# Tuning a minibinder against a YdhG-like protein

The target is a YdhG-like domain-containing protein from Micrococcaceae.

Target sequence: MEKTGQSVEEHLAGVSPRKRRTDAERLLPLFTRVTGQPAEMWGTVIGFGQYHYRYASGHEGDAPAAGFAPRRAATTIYLYDGVDAHRERLERLGPHTTGVGCLYVKDLDAVDLAVLEEIVAASCAALGDAPWPVRDHARRTGPGGTPTAAR

Starting binder: MLSKEEVKKKMRKNLKEFLDEFLSFGFHGPFVEKYYELRESGKLKDFKDPEVRKMLRQMGKDMYFQYGDEDEGLTEEEYVELFLEVMEEEQ

Predicted starting complex, target first:
């Protein structure tokens, strides 16, 4: 996936119905707080942080370390460590459906946002110290010298 | 309310974007690793294989929640069945 450079605010202004947009606006501060990263557009996904993935097949690329997408029927919340790791928390969340590596929520007012925050935080922690920006000029030598995944 | 063929046309239009996003999300990786294994071995084309059908049905459910539209008038299961038809036809 690639960052598009589109403004998150501009993208949200075009989201419909209104419920989907207001739910997304509630998720922005939640994800920003949990990740410590700014929101950026990755296609139509609102992403936070970045990591590099590499499959055994040789397929590789970059993806946001956390993210959500306001879709017409539901909000998609991406869980990069999969859904099985969150089974117990998902039982406490409220109405939802799961997909491959993601969670679908139709109404944030119907779920426990503290539990949702726990799920997002646990998913981010499963990447360890790995969430890092796209490798160009955004990530330089920090206090530890090299990118966390290299350590 | 759309006809079966109109929904399938929308699916085909969105299929590349869906697959690009779906196959890019890293740590749900055992599913994506298995998808690539089956695709590269040619086994993904065996639509009677229960494991292939289970994988494709799961992908259809994800596509329903990400690209489906209530105006189509389909249940999740009806949408997934059309998705399986589209995937077979695109082979």
């Amino acid at each position: 996936m690639e960052k598009t450079g589109q403004s998150v605010e501009e993208h949200l202004a075009g989201v419909s119905p209104r419920k989907r947009r207001t739910d997304a606006e509630r998720l922005l501060p939640l994800f920003t707080r949990v990740t410590g990263q700014p929101a950026e557009m990755w296609g139509t996904v609102i992403g936070f942080g970045q990591y590099h993935y590499r499959y055994a097949s040789g397929h590789e690329g970059d993806a946001p370390a956390a993210g959500f997408a306001p879709r017409r029927a539901a909000t998609t919340i991406y869980l990069y460590d999969g859904v099985d790791a969150h089974r117990e928390r998902l039982e406490r969340l409220g109405p939802h459906t799961t997909g491959v590596g993601c969670l679908y929520v139709k109404d944030l007012d119907a779920v426990d946002l503290a539990v949702l925050e726990e799920i997002v935080a646990a998913s981010c922690a499963a990447l360890g110290d790995a969430p890092w920006p796209v490798r160009d000029h955004a990530r330089r030598t920090g206090p530890g010298g090299t990118p966390t995944a290299a350590r | 309310m759309l006809s079966k063929e109109e929904v399938k046309k929308k699916m085909r239009k969105n299929l590349k974007e869906f697959l690009d996003e779906f196959l890019s999300f890293g740590f749900h990786g055992p599913f994506v690793e298995k998808y690539y294994e089956l695709r590269e071995s040619g086994k993904l084309k065996d639509f009677k294989d229960p494991e292939v059908r289970k994988m494709l049905r799961q992908m259809g459910k994800d596509m329903y929640f990400q690209y489906g539209d209530e105006d189509e008038g389909l249940t999740e299961e009806e949408y997934v069945e059309l998705f399986l038809e589209v995937m077979e036809e695109e082979q």

Every structure and binding outcome here comes from prediction rather than measurement.

## Variant 1

With lysine in place of the binder's Arg39, does predicted binding go down?

Result: No, it stays level. This helix 2 arginine only grazes target His59, and lysine finds no lasting partner, so little seems to be at stake. The starting design remains the running best.

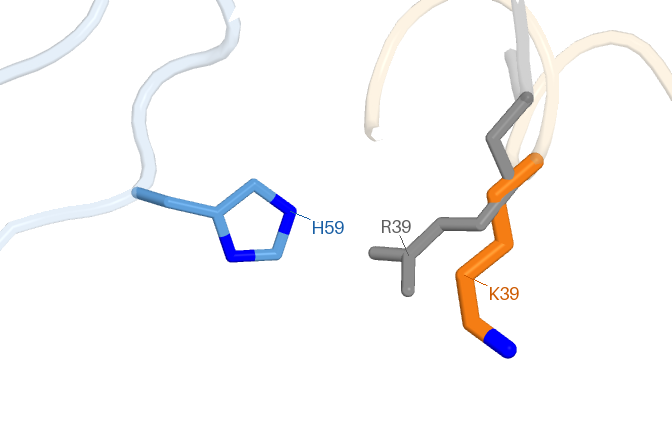
Lysine (orange) in place of Arg39 (gray), with target His59 (blue). Only one of the repeated predictions is pictured each time, with dashes for its possible hydrogen bonds; the discussion ignores those that don't recur across predictions.

## Variant 2

Which way does predicted binding move with isoleucine in place of Gly29 and tyrosine in place of Gln66?

Result: It stays flat. The loop isoleucine meets target Gly82. On helix 3, tyrosine lies against target Arg71 and Tyr104 and hydrogen-bonds to Tyr78 instead of Tyr104. Losses at binder Phe25 and Phe27 may offset the gains. Neither mutation is kept.

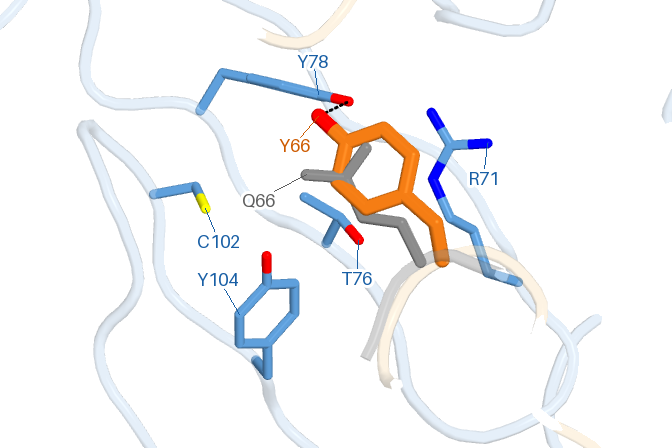
Tyrosine in place of Gln66, with target Arg71, Tyr78 and Tyr104.

## Variant 3

Is the target predicted to be bound less tightly with glutamine in place of Glu17 and alanine in place of Phe25?

Result: No, more tightly. On helix 1, Gln17 settles against target Thr44, while alanine gives up the ring's packing with target Met1, Pro64, Tyr78 and Tyr80. Binder Glu21, Gln66 and Tyr67 gain contacts, suggesting a better fit elsewhere. Neither mutation can be credited alone, and both are carried forward.

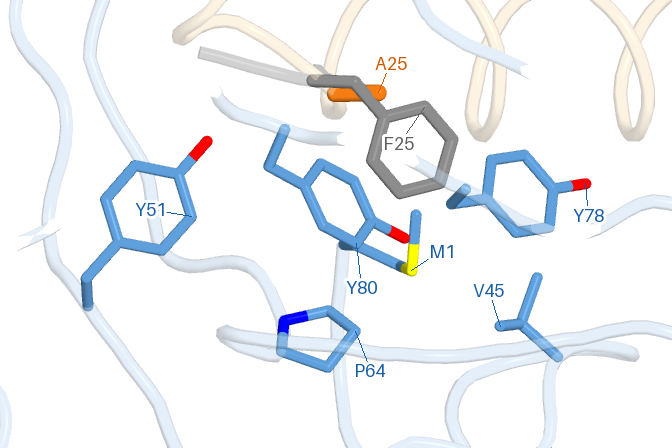
Alanine in place of Phe25, with target Met1, Pro64, Tyr78 and Tyr80.

## Variant 4

What is the expected impact on binding of glutamine in place of Glu21 and glutamate in place of Lys61?

Result: Strongly negative. Glu21 on helix 1 forms a salt bridge with target Arg71 and hydrogen-bonds to target Thr44; neutral glutamine does neither. Lys61 on helix 3 had little contact to lose, so position 21 is the likelier cause. Both mutations are dropped.

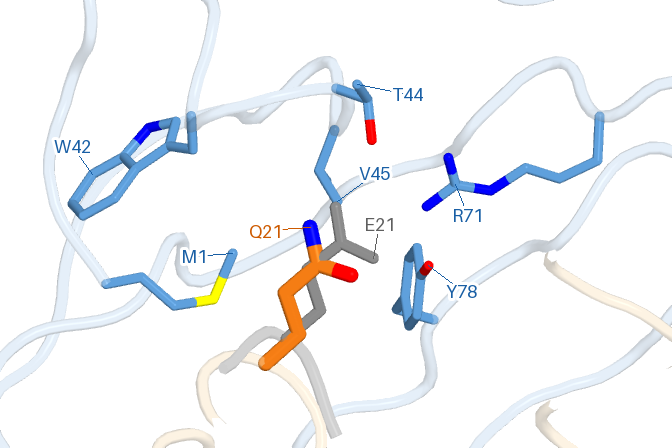
Glutamine in place of Glu21, with target Thr44, Val45 and Arg71.

## Variant 5

Relative to the running best, would asparagine in place of Gln66 be expected to raise or lower binding?

Result: Raise it. Glutamine hydrogen-bonds only to target Tyr104, whereas asparagine also bonds to target Arg71, Thr76 and Tyr78. Being a carbon shorter apparently positions the amide better among these polar groups. Binder Glu70 also gains a salt bridge to target Lys106. Asn66 joins the running best.

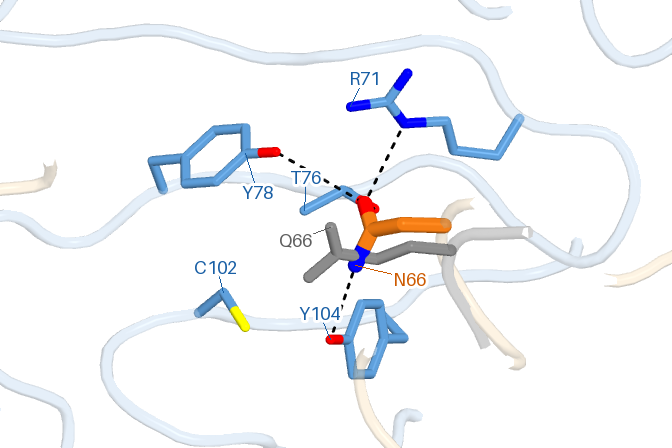
Asparagine in place of Gln66, with target Arg71, Thr76, Tyr78 and Tyr104.

## Variant 6

With methionine in place of Val32 and aspartate in place of Glu70, does predicted binding fall?

Result: Yes, sharply. Methionine on helix 2 rests on target Tyr55 as valine did. The shorter loop acid shifts its salt bridge from target Lys106 to Arg72, and helix 1 loses contacts with target Met1 and Tyr53. Either mutation could be responsible, and neither is kept.

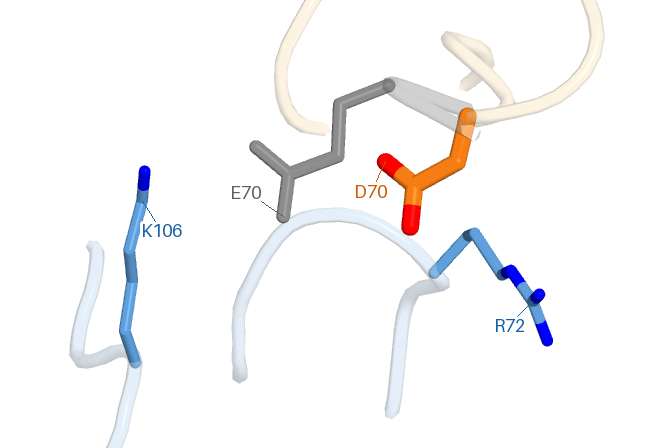
Aspartate in place of Glu70, with target Arg72 and Lys106.

## Variant 7

In which direction does modelled binding move with lysine in place of Leu23?

Result: Steeply downward. The backbone bond to target Tyr55 survives and lysine reaches target His59, but binder Glu21 loses its hold on target Val45 and the Thr44 backbone. Swapping a hydrophobic side chain for a charged one may unsettle helix 1. Leucine stays.

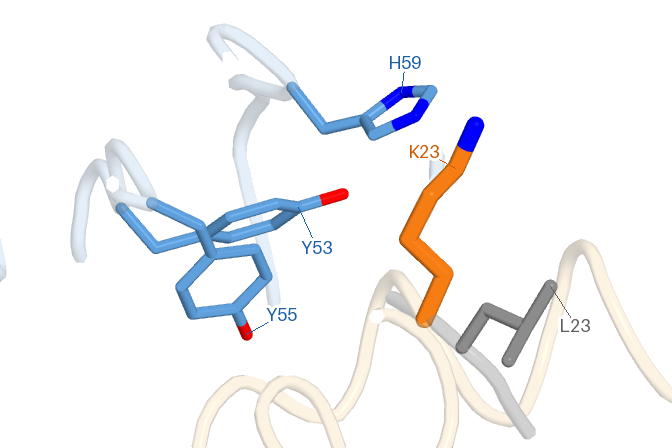
Lysine in place of Leu23, with target Tyr53, Tyr55 and His59.

## Variant 8

Is looser binding expected with leucine in place of Ser24?

Result: Yes, looser. This helix 1 serine nestles against target Met1 and Tyr53 and hydrogen-bonds to the tyrosine. Leucine manages only a backbone bond to it, suggesting that a small polar group fits better. Serine is retained.

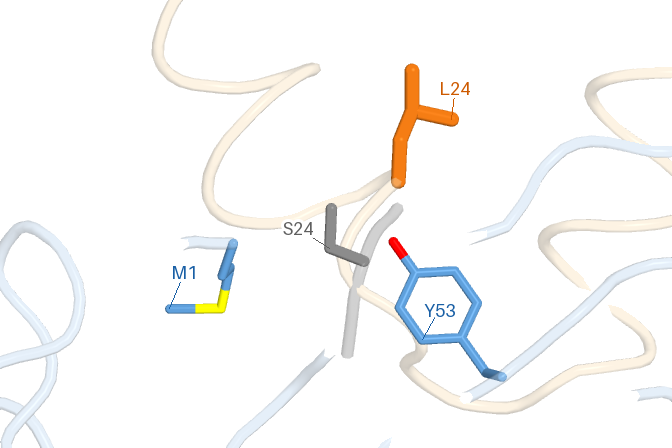
Leucine in place of Ser24, with target Met1 and Tyr53.

## Variant 9

How would leucine in place of Val32 and glutamine in place of Phe65 affect predicted binding?

Result: Negatively. Leucine still touches target Tyr55, while glutamine on helix 3 keeps target Tyr104 but loses Thr97. Binder Glu21, Ser24 and Glu40 also shed contacts. Extra bulk at 32 or polarity at 65 could be the cost, and both mutations are discarded.

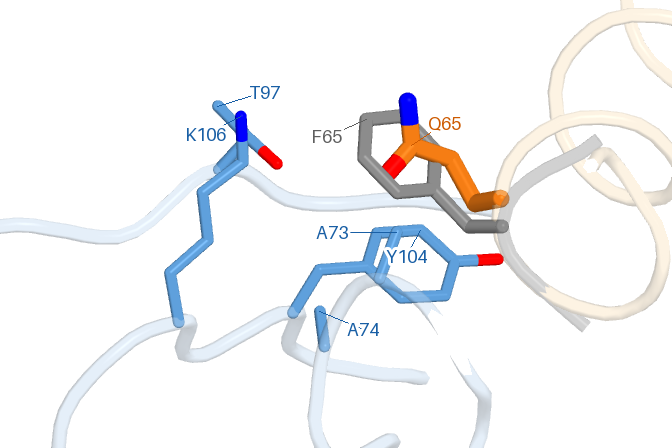
Glutamine in place of Phe65, with target Thr97 and Tyr104.

## Variant 10

Would histidine in place of Tyr36 and glutamine in place of Asp69 be expected to raise or lower binding?

Result: Lower it. On helix 2, tyrosine spans target Tyr55, Ser57 and His59, but the smaller histidine reaches only Tyr55. Neutralizing loop residue 69 removes a salt bridge to target Arg72. Either loss may matter, and the running best stands.

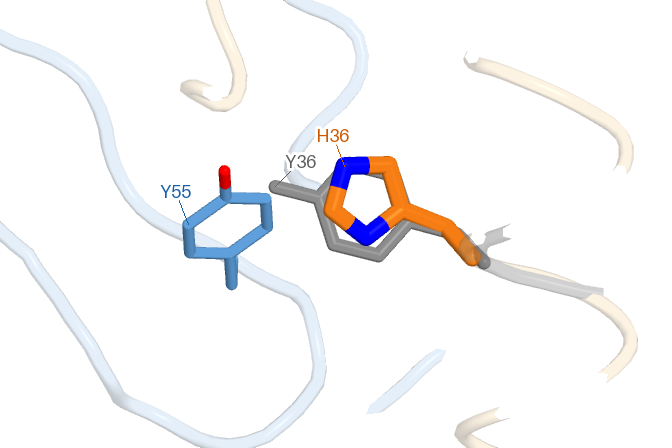
Histidine in place of Tyr36, with target Tyr55 and the old binder laid onto the new pose.

## Variant 11

With lysine in place of Glu33, does computed binding go down?

Result: Yes, it does. The helix 2 glutamate lies against target Tyr55 and Ala56 and hydrogen-bonds to the Ala56 backbone. Lysine cannot accept such a bond and makes no stable contact, which probably explains the drop. Glutamate stays.

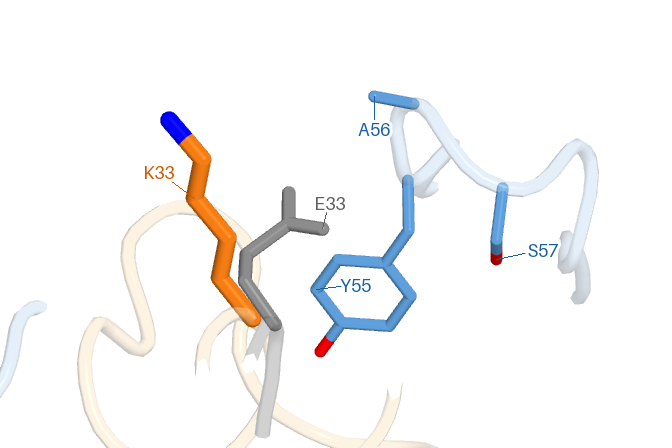
Lysine in place of Glu33, with target Tyr55, Ala56 and Ser57.

## Variant 12

Where does predicted binding go with aspartate in place of both Glu21 and Glu33?

Result: Downward. Asp33 preserves the glutamate's contacts, but Asp21 loses target Met1, Thr44, Val45 and Arg71. This suggests that position 21 needs reach as well as charge. Neither mutation is adopted.

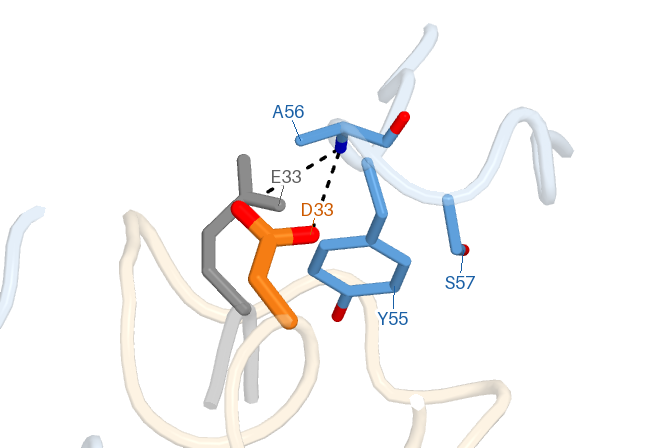
Aspartate in place of Glu33, with target Tyr55, Ala56 and Ser57.

## Variant 13

Is the target predicted to be held less tightly with asparagine in place of Gln17 and valine in place of Tyr64?

Result: Yes, less tightly. The shorter amide no longer reaches target Thr44. Tyr64 on helix 3 only skims target Ala73, and valine has no lasting contact, though removing the ring might affect the binder's own packing. Both mutations are dropped.

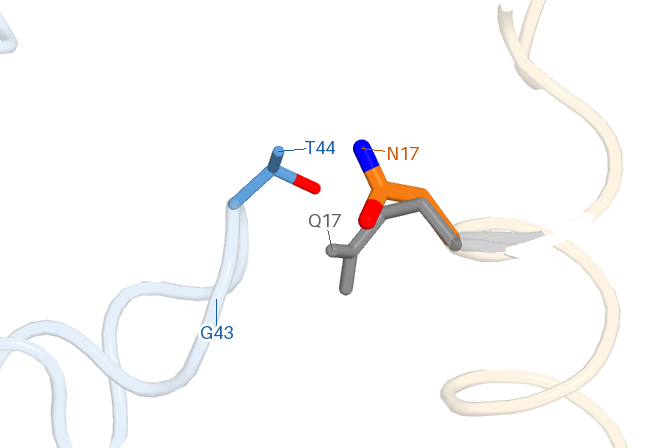
Asparagine in place of Gln17, with target Gly43 and Thr44.

## Variant 14

What impact is methionine in place of Phe65 expected to have on binding?

Result: Negligible, most likely. Like glutamine earlier, methionine keeps target Tyr104 and loses Thr97, so the Thr97 contact appears dispensable. A flexible hydrophobic chain seems adequate, but the running best keeps phenylalanine.

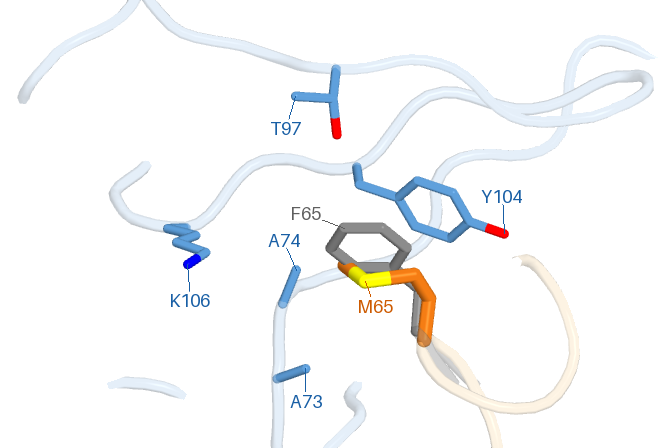
Methionine in place of Phe65, with target Thr97 and Tyr104.

## Variant 15

Would lysine in place of His28 raise or lower predicted binding?

Result: Neither. The loop histidine hardly engages the target, whereas lysine hydrogen-bonds to the backbones of target Tyr80 and Ala126 and touches Asp81 and Leu127. Contacts lost along helix 1 may cancel these gains. Histidine remains.

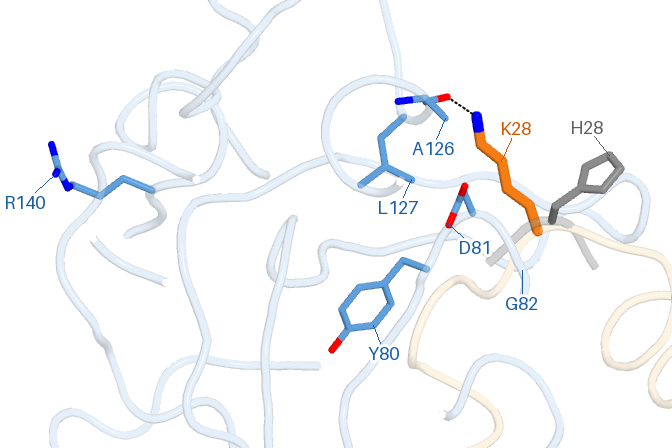
Lysine in place of His28, with target Tyr80, Asp81, Ala126 and Leu127.

## Variant 16

With glutamine in place of Asp71, does modelled binding drop?

Result: No, it holds level. This loop position trades a salt bridge with target Arg72 for a hydrogen bond, perhaps tolerably because binder Asp69 still pairs with that arginine. The mutation is not kept.

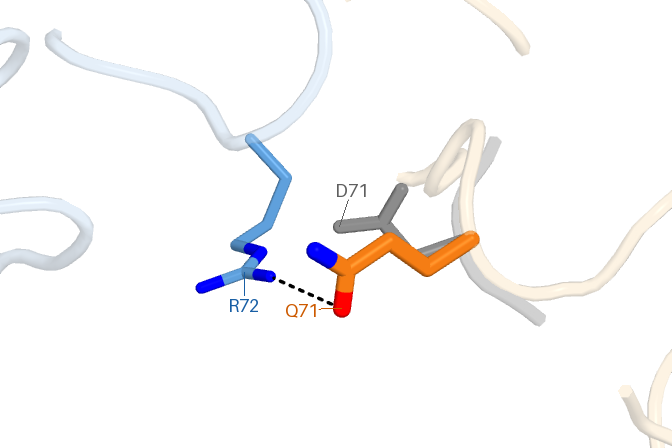
Glutamine in place of Asp71, with target Arg72.

## Variant 17

Which way does predicted binding move with tryptophan in place of Asp62 and glutamine in place of Gly68?

Result: Far downward. Asp62 on helix 3 sits against target Gly99 and hydrogen-bonds to target Tyr104 and the Val100 backbone. Bulky tryptophan loses these interactions. Gln68 makes no steady contact and may strain a loop suited to glycine. Both mutations are rejected.

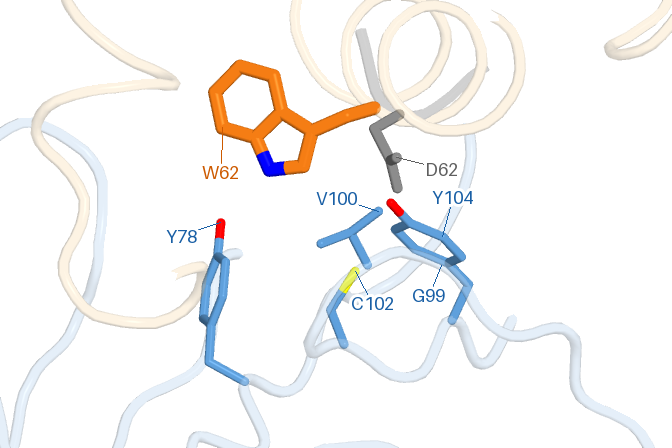
Tryptophan in place of Asp62, with target Gly99, Val100 and Tyr104.

## What the predictions favor

The best design overall is variant 5, with glutamine in place of Glu17, alanine in place of Phe25 and asparagine in place of Gln66.

Final binder: MLSKEEVKKKMRKNLKQFLDEFLSAGFHGPFVEKYYELRESGKLKDFKDPEVRKMLRQMGKDMYFNYGDEDEGLTEEEYVELFLEVMEEEQ

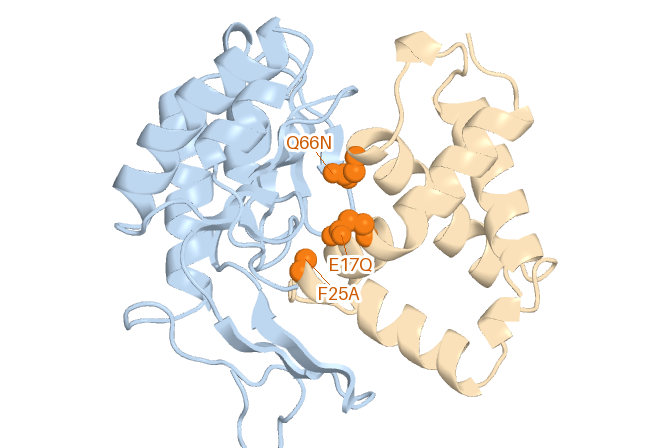
The final complex, with the target pale blue, the binder pale orange and side chains that differ from the start as orange spheres.

The predictions favor polar side chains of well-matched length. The clearest case is asparagine at binder position 66, among target Arg71, Thr76, Tyr78 and Tyr104. Single mutations also support a hydrophobic leucine at 23, a small polar serine at 24 beside target Tyr53, and an acid at 33 for the target's Ala56 backbone.

Paired mutations point, less certainly, to glutamate at binder position 21 for target Thr44 and Arg71, aspartate at 62 for target Val100 and Tyr104, and glutamine at 17 together with alanine at 25. They also favor keeping binder Val32 and Tyr36 against target Tyr55, and binder Asp69 and Glu70 opposite target Arg72 and Lys106.

Binder positions 28, 39, 65 and 71 each tolerate a substitution, and extra contacts alone do not ensure stronger predicted binding. The changes to avoid are lysine at 23 or 33, leucine at 24 and, probably, a shortened or neutralized Glu21 or a bulky replacement for Asp62.